# Mutating a nanobody against a CoA-binding protein

The starting design is a nanobody (VHH) modelled against a CoA-binding protein from Veillonella montpellierensis. Nothing here is measured: structures and outcomes alike are computed.

Target sequence: MTIEEALKKDVVWAVLGATPKENKFGFKLYKRLKSYGYEVYPVNPNAEQVDGDICYSTLTDIPKVVDIVNVVVPEQVGVAAMSECEKLGISTVWLQPGADTDAVINAAKERNINVIIDCVLVQLP

Starting nanobody: QVKLEESGGGLVQAGGSLRLSCAASGRTSSFPFMGWFRQTPGKERELVAAISLSNGRPHYADSVKGRFTISRDNAKSTVYLQMNSLKPEDTAVYYCAAIEDWATDDYWGPGTQVTVSS

Here is the predicted structure of the unmutated complex.
């Protein structure tokens, strides 16, 4: 899946690392996708809501089929998420700046998960 | 505590160049990401450029691609923004930011003014 295909309006997103803290990158990413009209679900085990929306503890808890996971979490969490993506049949991840370590990229590639390395805030100004 | 300090701002004519520096001081830590944001009065801060500190991969806003270059010197805990072919619309306060942990607070500098005259 290319960046162009990922940005089609019928694509369903999750933001792994979304947060209710408005000054944080994870909030800005979630809100930007939502403001452009994407179907997007926030995932953070430490939050009940993000931008007034129900926040899910895990990718598995999302009640919809997710096409792309936007990854904005520490390396260890990012690596673990690749196993969860594999189990759920999520075959594309979008690694934000700083989440794109070799360990996360390799964990995705080992599981035949397509990796996009880019920034949503750049692509959706 | 980590402290960010910007320098290199100032007044420059359109078509000119400036180089911003952001020095991090305090405990030595490995930030996943550092970047430059800018803000004009009455608007939200916008991302200008970001760099992944693990691999040096840069990211740029479309409005600055080909004109601005972000770089790092990990030994000095410093990130640079080379701004070439400056335009009046680049006039803003430029803020350096660093993320230590996705779950904790971000660090911001006090900002440096860049003014581009026609």
């Amino acid at each position: 899946m290319t960046i162009e295909e990922a940005l089609k309006k019928d694509v369903v997103w999750a933001v792994l690392g979304a947060t209710p803290k408005e000054n944080k990158f994870g909030f800005k990413l979630y809100k930007r996708l939502k403001s452009y009209g994407y179907e997007v679900y926030p995932v953070n085990p430490n939050a009940e809501q993000v931008d007034g929306d129900i926040c899910y503890s895990t990718l598995t808890d999302i009640p919809k089929v997710v096409d792309i996971v936007n990854v904005v979490v520490p390396e260890q969490v990012g690596v673990a998420a690749m196993s969860e993506c594999e189990k759920l049949g999520i075959s594309t991840v979008w690694l934000q700046p700083g989440a794109d370590t070799d360990a996360v990229i390799n964990a995705a590639k080992e599981r035949n998960i397509n990796v996009i390395i880019d920034c949503v805030l750049v692509q959706l100004p | 505590q980590v402290k960010l300090e910007e320098s290199g701002g100032g007044l420059v004519q359109a078509g000119g160049s400036l180089r911003l520096s952001c020095a991090a001081s305090g405990r030595t830590s490995s930030f996943p990401f550092m970047g430059w944001f800018r803000q004009t009065p009455g608007k939200e801060r916008e991302l200008v450029a970001a760099i992944s500190l693990s691999n040096g991969r840069p990211h740029y806003a479309d409005s600055v691609k080909g004109r601005f270059t972000i770089s790092r010197d990990n030994a000095k805990s410093t990130v640079y923004l080379q701004m070439n072919s400056l335009k009046p619309e680049d006039t803003a306060v430029y803020y350096c930011a660093a993320i230590e942990d996705w779950a904790t607070d971000d660090y911001w500098g006090p900002g440096t003014q860049v003014t581009v005259s026609s």

Residues are numbered sequentially along each chain. In the binder's CDR1, P32 rests on target G98, and F33 on target F25 and P97. In CDR2, S52, N55 and R57 make polar contacts with target D100, while H59 lies against target P97, I117 and D118. CDR3 sets W102 against target V72, V73, P74 and G98, and holds target K24 through backbone hydrogen bonds and a salt bridge.

Each variant is built on, and compared with, the best design so far, called the template.

## I99->V + W102->F + D106->M

In the binder's CDR3, I99 touches target F25, W102 covers the patch around target V73, and D106 forms the salt bridge with target K24. Together, these mutations are predicted to leave the nanobody a much stronger binder.

V99 still touches target F25, and F102 keeps the patch while adding target F25 and A99. M106 gives up the salt bridge, lies along target N23, K24, F25 and K28, and hydrogen-bonds to N23 through its backbone. Framework F37 also reaches target L121. Fuller nonpolar cover of target F25 may explain the gain, though no single mutation can be credited. This variant becomes the template.

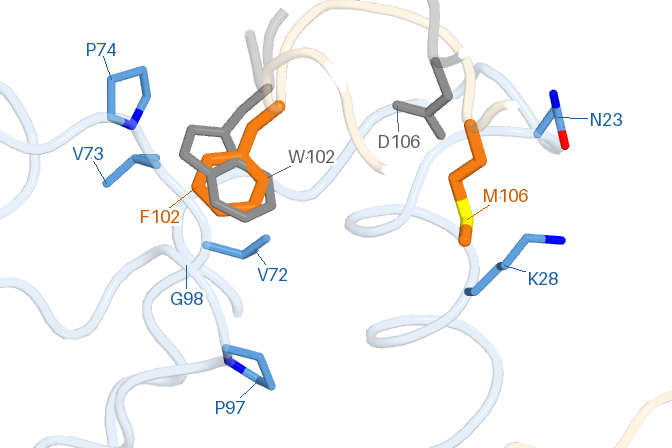
W102->F and D106->M near target N23, K28, V72 to P74, P97 and G98, with old side chains gray, new ones orange and target residues blue. These views use one predicted model apiece and draw its polar contacts as dashes; some don't hold up in repeat predictions, and the text doesn't count them.

## P32->N + S52->N + M106->I

Binder P32 rests on target G98, S52 hydrogen-bonds to target D100 and the G98 backbone, and M106 lies along target N23 to F25 and K28. The variant is predicted to bind the target far worse.

N32 only grazes target G98, and N52 loses the bond to it. I106 keeps its neighbours but loses part of the hydrogen bonding to target N23. A looser hold at both places is a plausible cause. The template is unchanged.

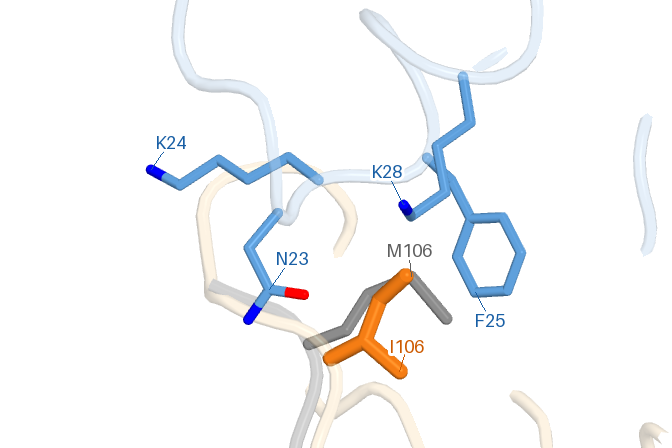
M106->I beside target N23, K24, F25 and K28.

## A50->L

A50, in the binder's CDR2, only brushes target P97. If you make A50->L, predicted binding goes down.

Leucine makes only glancing contact with target F25, P97 and C119. Meanwhile binder V99 and F102 come off target F25, and binder F37 off target L121. The added bulk probably displaces better contacts, and alanine stays.

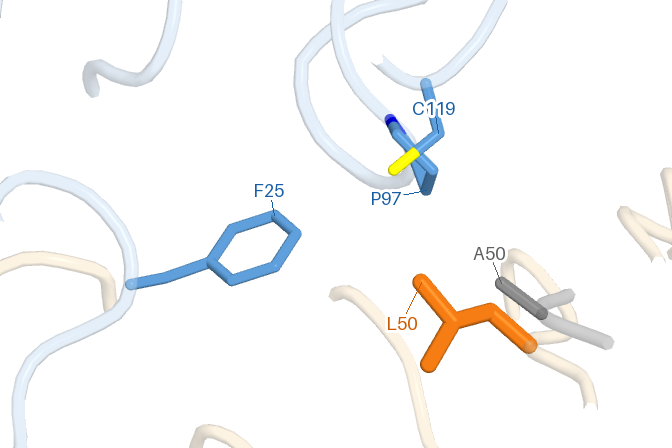
A50->L with target F25, P97 and C119.

## N55->G + H59->Y + D105->T

Binder N55 hydrogen-bonds to target D100, H59 lies against target P97, I117 and D118, and D105 touches target N23. For this combination, the model expects binding to fall sharply.

The variant cannot be placed reliably on the target, so there are no contacts to explain the loss. None of the mutations is kept.

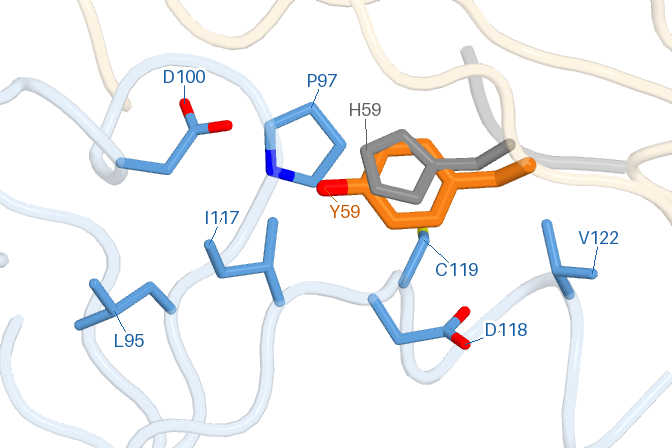
H59->Y among target residues including P97, I117 and D118.

## F33->L

F33, in the binder's CDR1, sits against target F25 and P97. As a result of F33->L, predicted affinity decreases greatly.

Leucine touches the same residues, but binder S52 loses its bond to target G98, V99 leaves target F25, and F37 leaves target L121. The shorter, branched side chain may seat the surrounding loops less well. The template keeps F33.

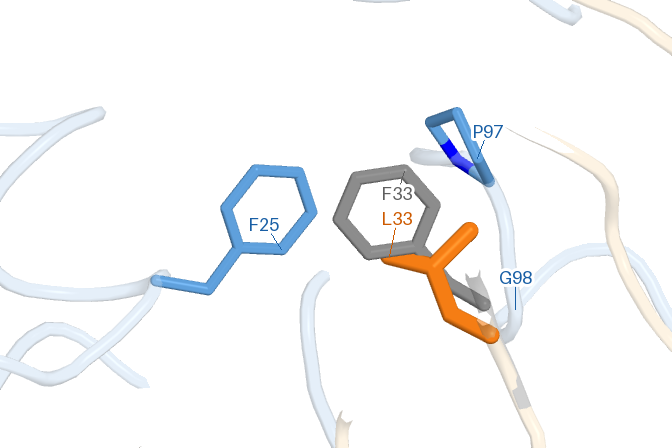
F33->L with target F25, P97 and G98.

## F33->M

The same binder phenylalanine, on target F25 and P97, now becomes methionine. In the prediction, F33->M appears to improve binding.

M33 has the same partners, so the contacts alone do not explain the gain. A flexible, unbranched chain may fit this space better than either a ring or leucine's fork. M33 joins the template.

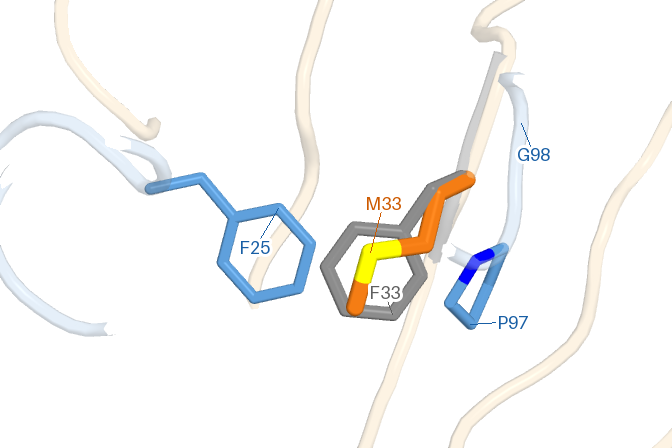
F33->M with target F25, P97 and G98.

## N55->V + V99->L + A103->E

Binder N55 bonds to target D100, V99 touches target F25, and the backbone of A103 bonds to target K24. These mutations are predicted to leave a much weaker binder.

No dependable bound structure emerges. Valine cannot make asparagine's side-chain hydrogen bonds, which could contribute, but the mutations cannot be judged separately. The template stands.

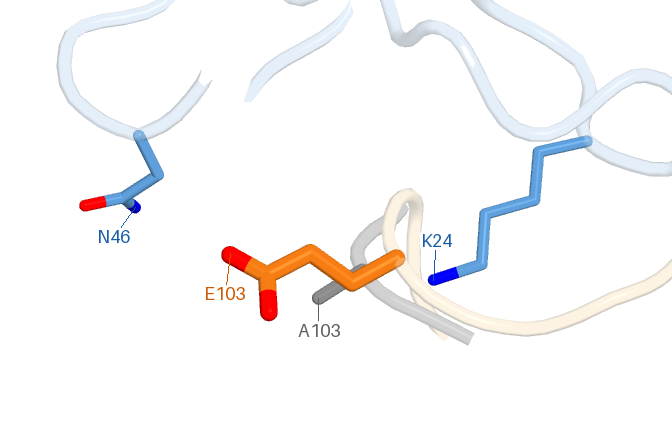
A103->E near target K24 and N46.

## N55->S + E100->V + T104->S

Binder N55 bonds to both the backbone and side chain of target D100. In CDR3, E100 has no lasting target contact and T104 just grazes target K24. This variant is predicted to bind the target better.

S55 keeps the bond to the target D100 side chain, and neighbouring binder S54 now touches target G98 and bonds to its backbone. Binder V100 and S104 add no contacts. The smaller residue at 55 may let CDR2 settle closer, although the CDR3 mutations could matter indirectly. All three are carried forward.

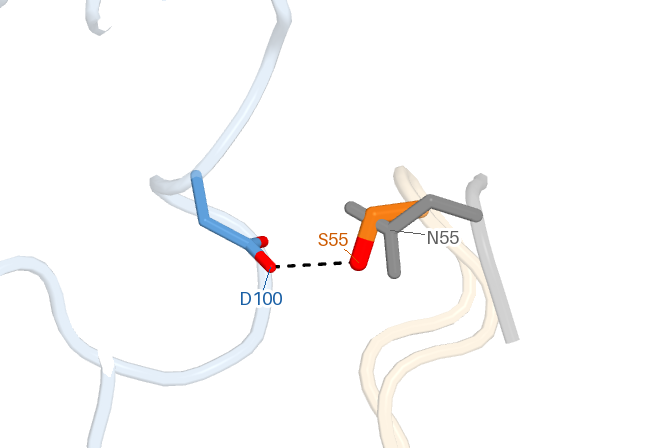
N55->S beside target D100.

## S52->E + S55->K + F102->I

Binder S52 and S55 both bond to target D100, while F102 spans target F25, V72 to P74, G98 and A99. If you make these mutations, computed binding goes down steeply.

The model finds no convincing placement. Glutamate near the acidic target D100 and the loss of the aromatic ring are both possible causes. The variant is set aside.

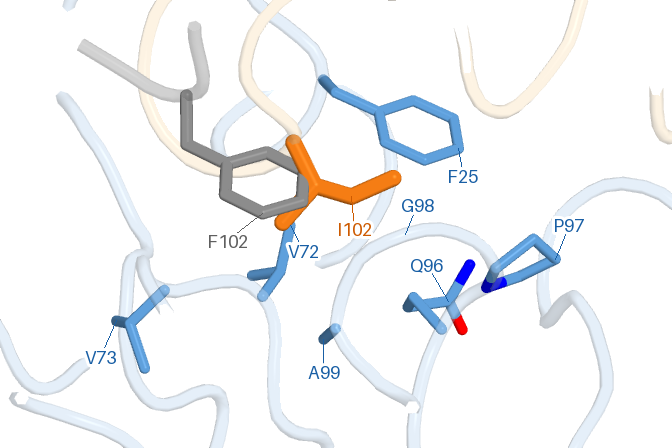
F102->I with target F25, V72, V73 and Q96 to A99.

## P32->I + S55->H + A103->D

Binder P32 touches target G98, S55 bonds to target D100, and the A103 backbone bonds to target K24. Here the model expects binding to fall.

I32 and D103 preserve their contacts, and H55 bonds to target D102 and the D100 backbone. However, binder S52 and S54 both lose their bonds to target G98, which the new bonds apparently do not repay. The template remains as it is.

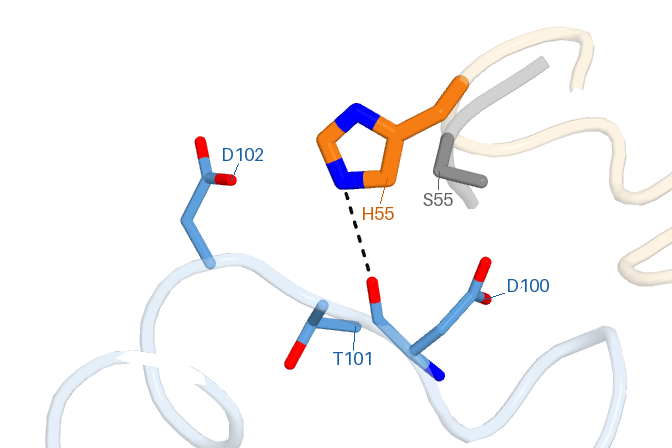
S55->H with target D100, T101 and D102.

## S54->E + H59->L + M106->F

Binder S54 bonds to target G98, H59 covers target P97, I117 and D118, and M106 lies along the stretch around target K24. As a result of these mutations, modelled affinity decreases greatly.

The bound arrangement is too uncertain to interpret. Three separate contact areas change at once, and any could be responsible. Nothing is carried forward.

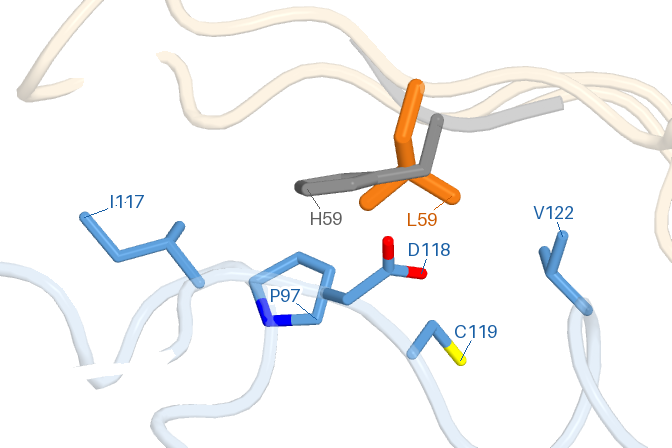
H59->L with target P97, I117, D118, C119 and V122.

## M33->W + S55->N + F102->V

Binder M33 touches target F25 and P97, S55 bonds to target D100, and F102 reaches from target F25 to A99 across the V73 patch. In the model, this combination appears to impair binding severely.

W33 keeps its partners and N55 regains the bond to the target D100 backbone. But V102 misses target F25 and A99, and binder S52 and S54 lose their bonds to target G98. A less filled patch and a shifted CDR2 may both contribute. The template is retained.

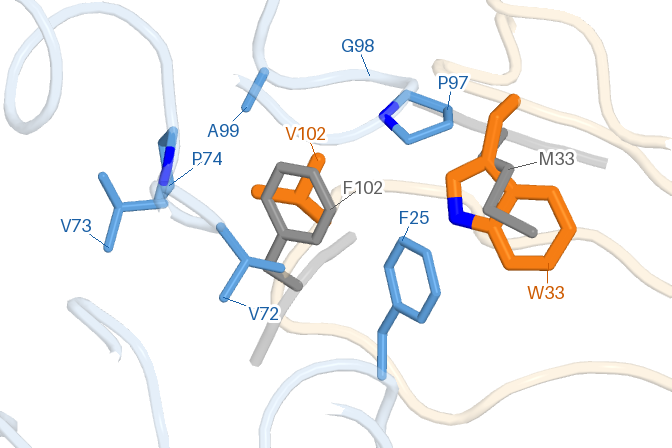
F102->V and M33->W with target F25, V72 to P74 and P97 to A99.

## V99->Y

V99, in the binder's CDR3, rests against target F25. V99->Y is predicted to leave the nanobody a weaker binder.

Tyrosine keeps that contact and adds a hydrogen bond to the target P97 backbone, yet binder F102 loses target F25. As with A50->L, a larger residue seems to disturb its neighbour's packing. Valine stays.

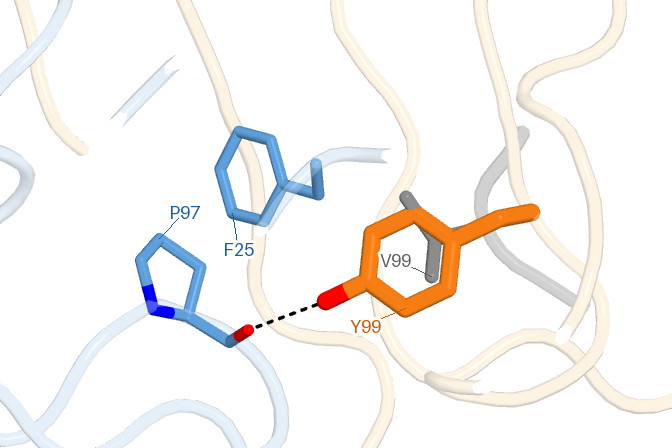
V99->Y with target F25 and P97.

## S55->Y + F102->L + D105->N

Binder S55 bonds to target D100, F102 fills the patch around target V73, and D105 touches target N23. This variant is expected to bind the target far worse.

Without a trustworthy complex, the cause stays open. Crowding in CDR2 and poorer filling of the patch are both candidates. The template does not change.

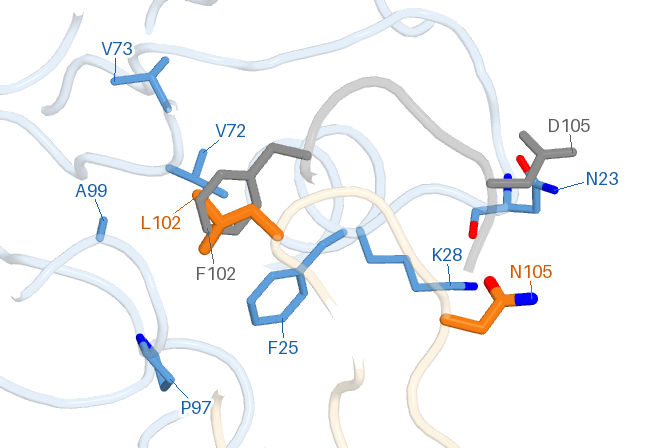
F102->L and D105->N with target N23, F25, K28, V72, V73, P97 and A99.

## S52->E

Binder S52 touches target P97 and hydrogen-bonds to target D100 and the G98 backbone. If you make S52->E alone, predicted binding goes down sharply.

No reliable placement results. Glutamate probably crowds a small site while bringing negative charge next to target D100. This mutation could therefore suffice to explain the earlier loss with S52->E + S55->K + F102->I. Serine stays.

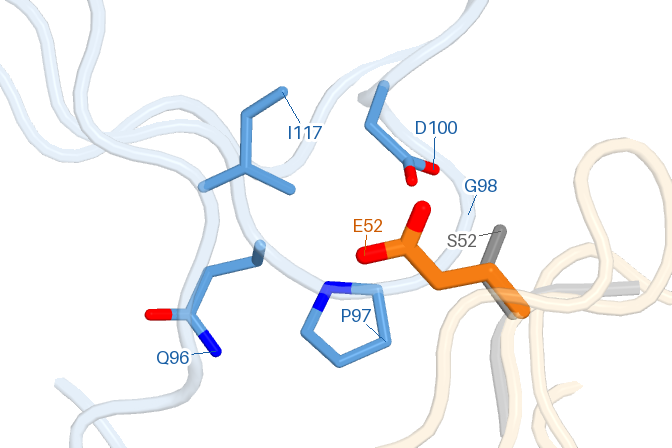
S52->E laid onto the earlier design's pose, with target Q96, P97, G98, D100 and I117.

## The resulting design

The best design overall is the template reached with N55->S + E100->V + T104->S, which also carries F33->M and I99->V + W102->F + D106->M. It is predicted to bind far better than the start, and its interface is modelled with confidence.

Final nanobody: QVKLEESGGGLVQAGGSLRLSCAASGRTSSFPMMGWFRQTPGKERELVAAISLSSGRPHYADSVKGRFTISRDNAKSTVYLQMNSLKPEDTAVYYCAAVVDFASDMYWGPGTQVTVSS

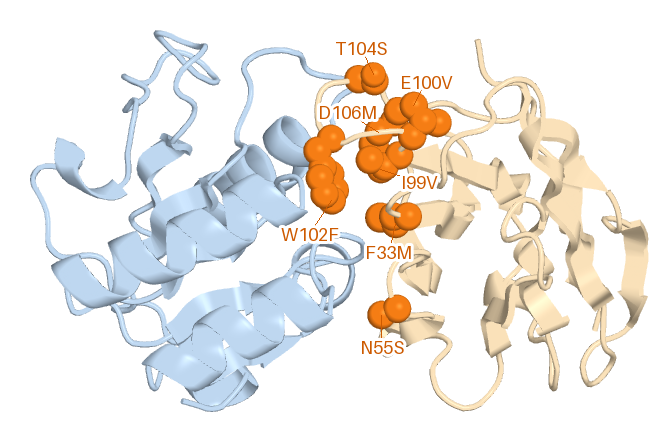
The whole final complex, with the target pale blue, the binder pale orange and side chains that differ from the start as orange spheres.

## What this target wants from a binder

The predictions favor well-fitted nonpolar side chains around target F25: methionine at binder 33, compact valine at 99, phenylalanine at 102 reaching across to target V72 to P74, and methionine at 106, whose backbone bonds to target N23. Single mutations support the choices at 33 and 99, whereas those at 102 and 106 rest on combined changes.

At target G98 and D100, they favor small hydrogen-bonding residues, with serines at binder 52, 54 and 55 beside the R57 salt bridge. Binder H59 covers target P97, I117 and D118. The framework completes the interface, with L47 on target L121 and V122, and W108 bonded to target N23.

The predictions disfavor glutamate at binder 52, leucine at 33, and extra bulk at 50 or 99. Every variant that replaces binder F102 or H59 also fares much worse, though always alongside other mutations. In these models, a new contact does not pay when it comes at the cost of packing on target F25 or hydrogen bonds to the target G98 backbone.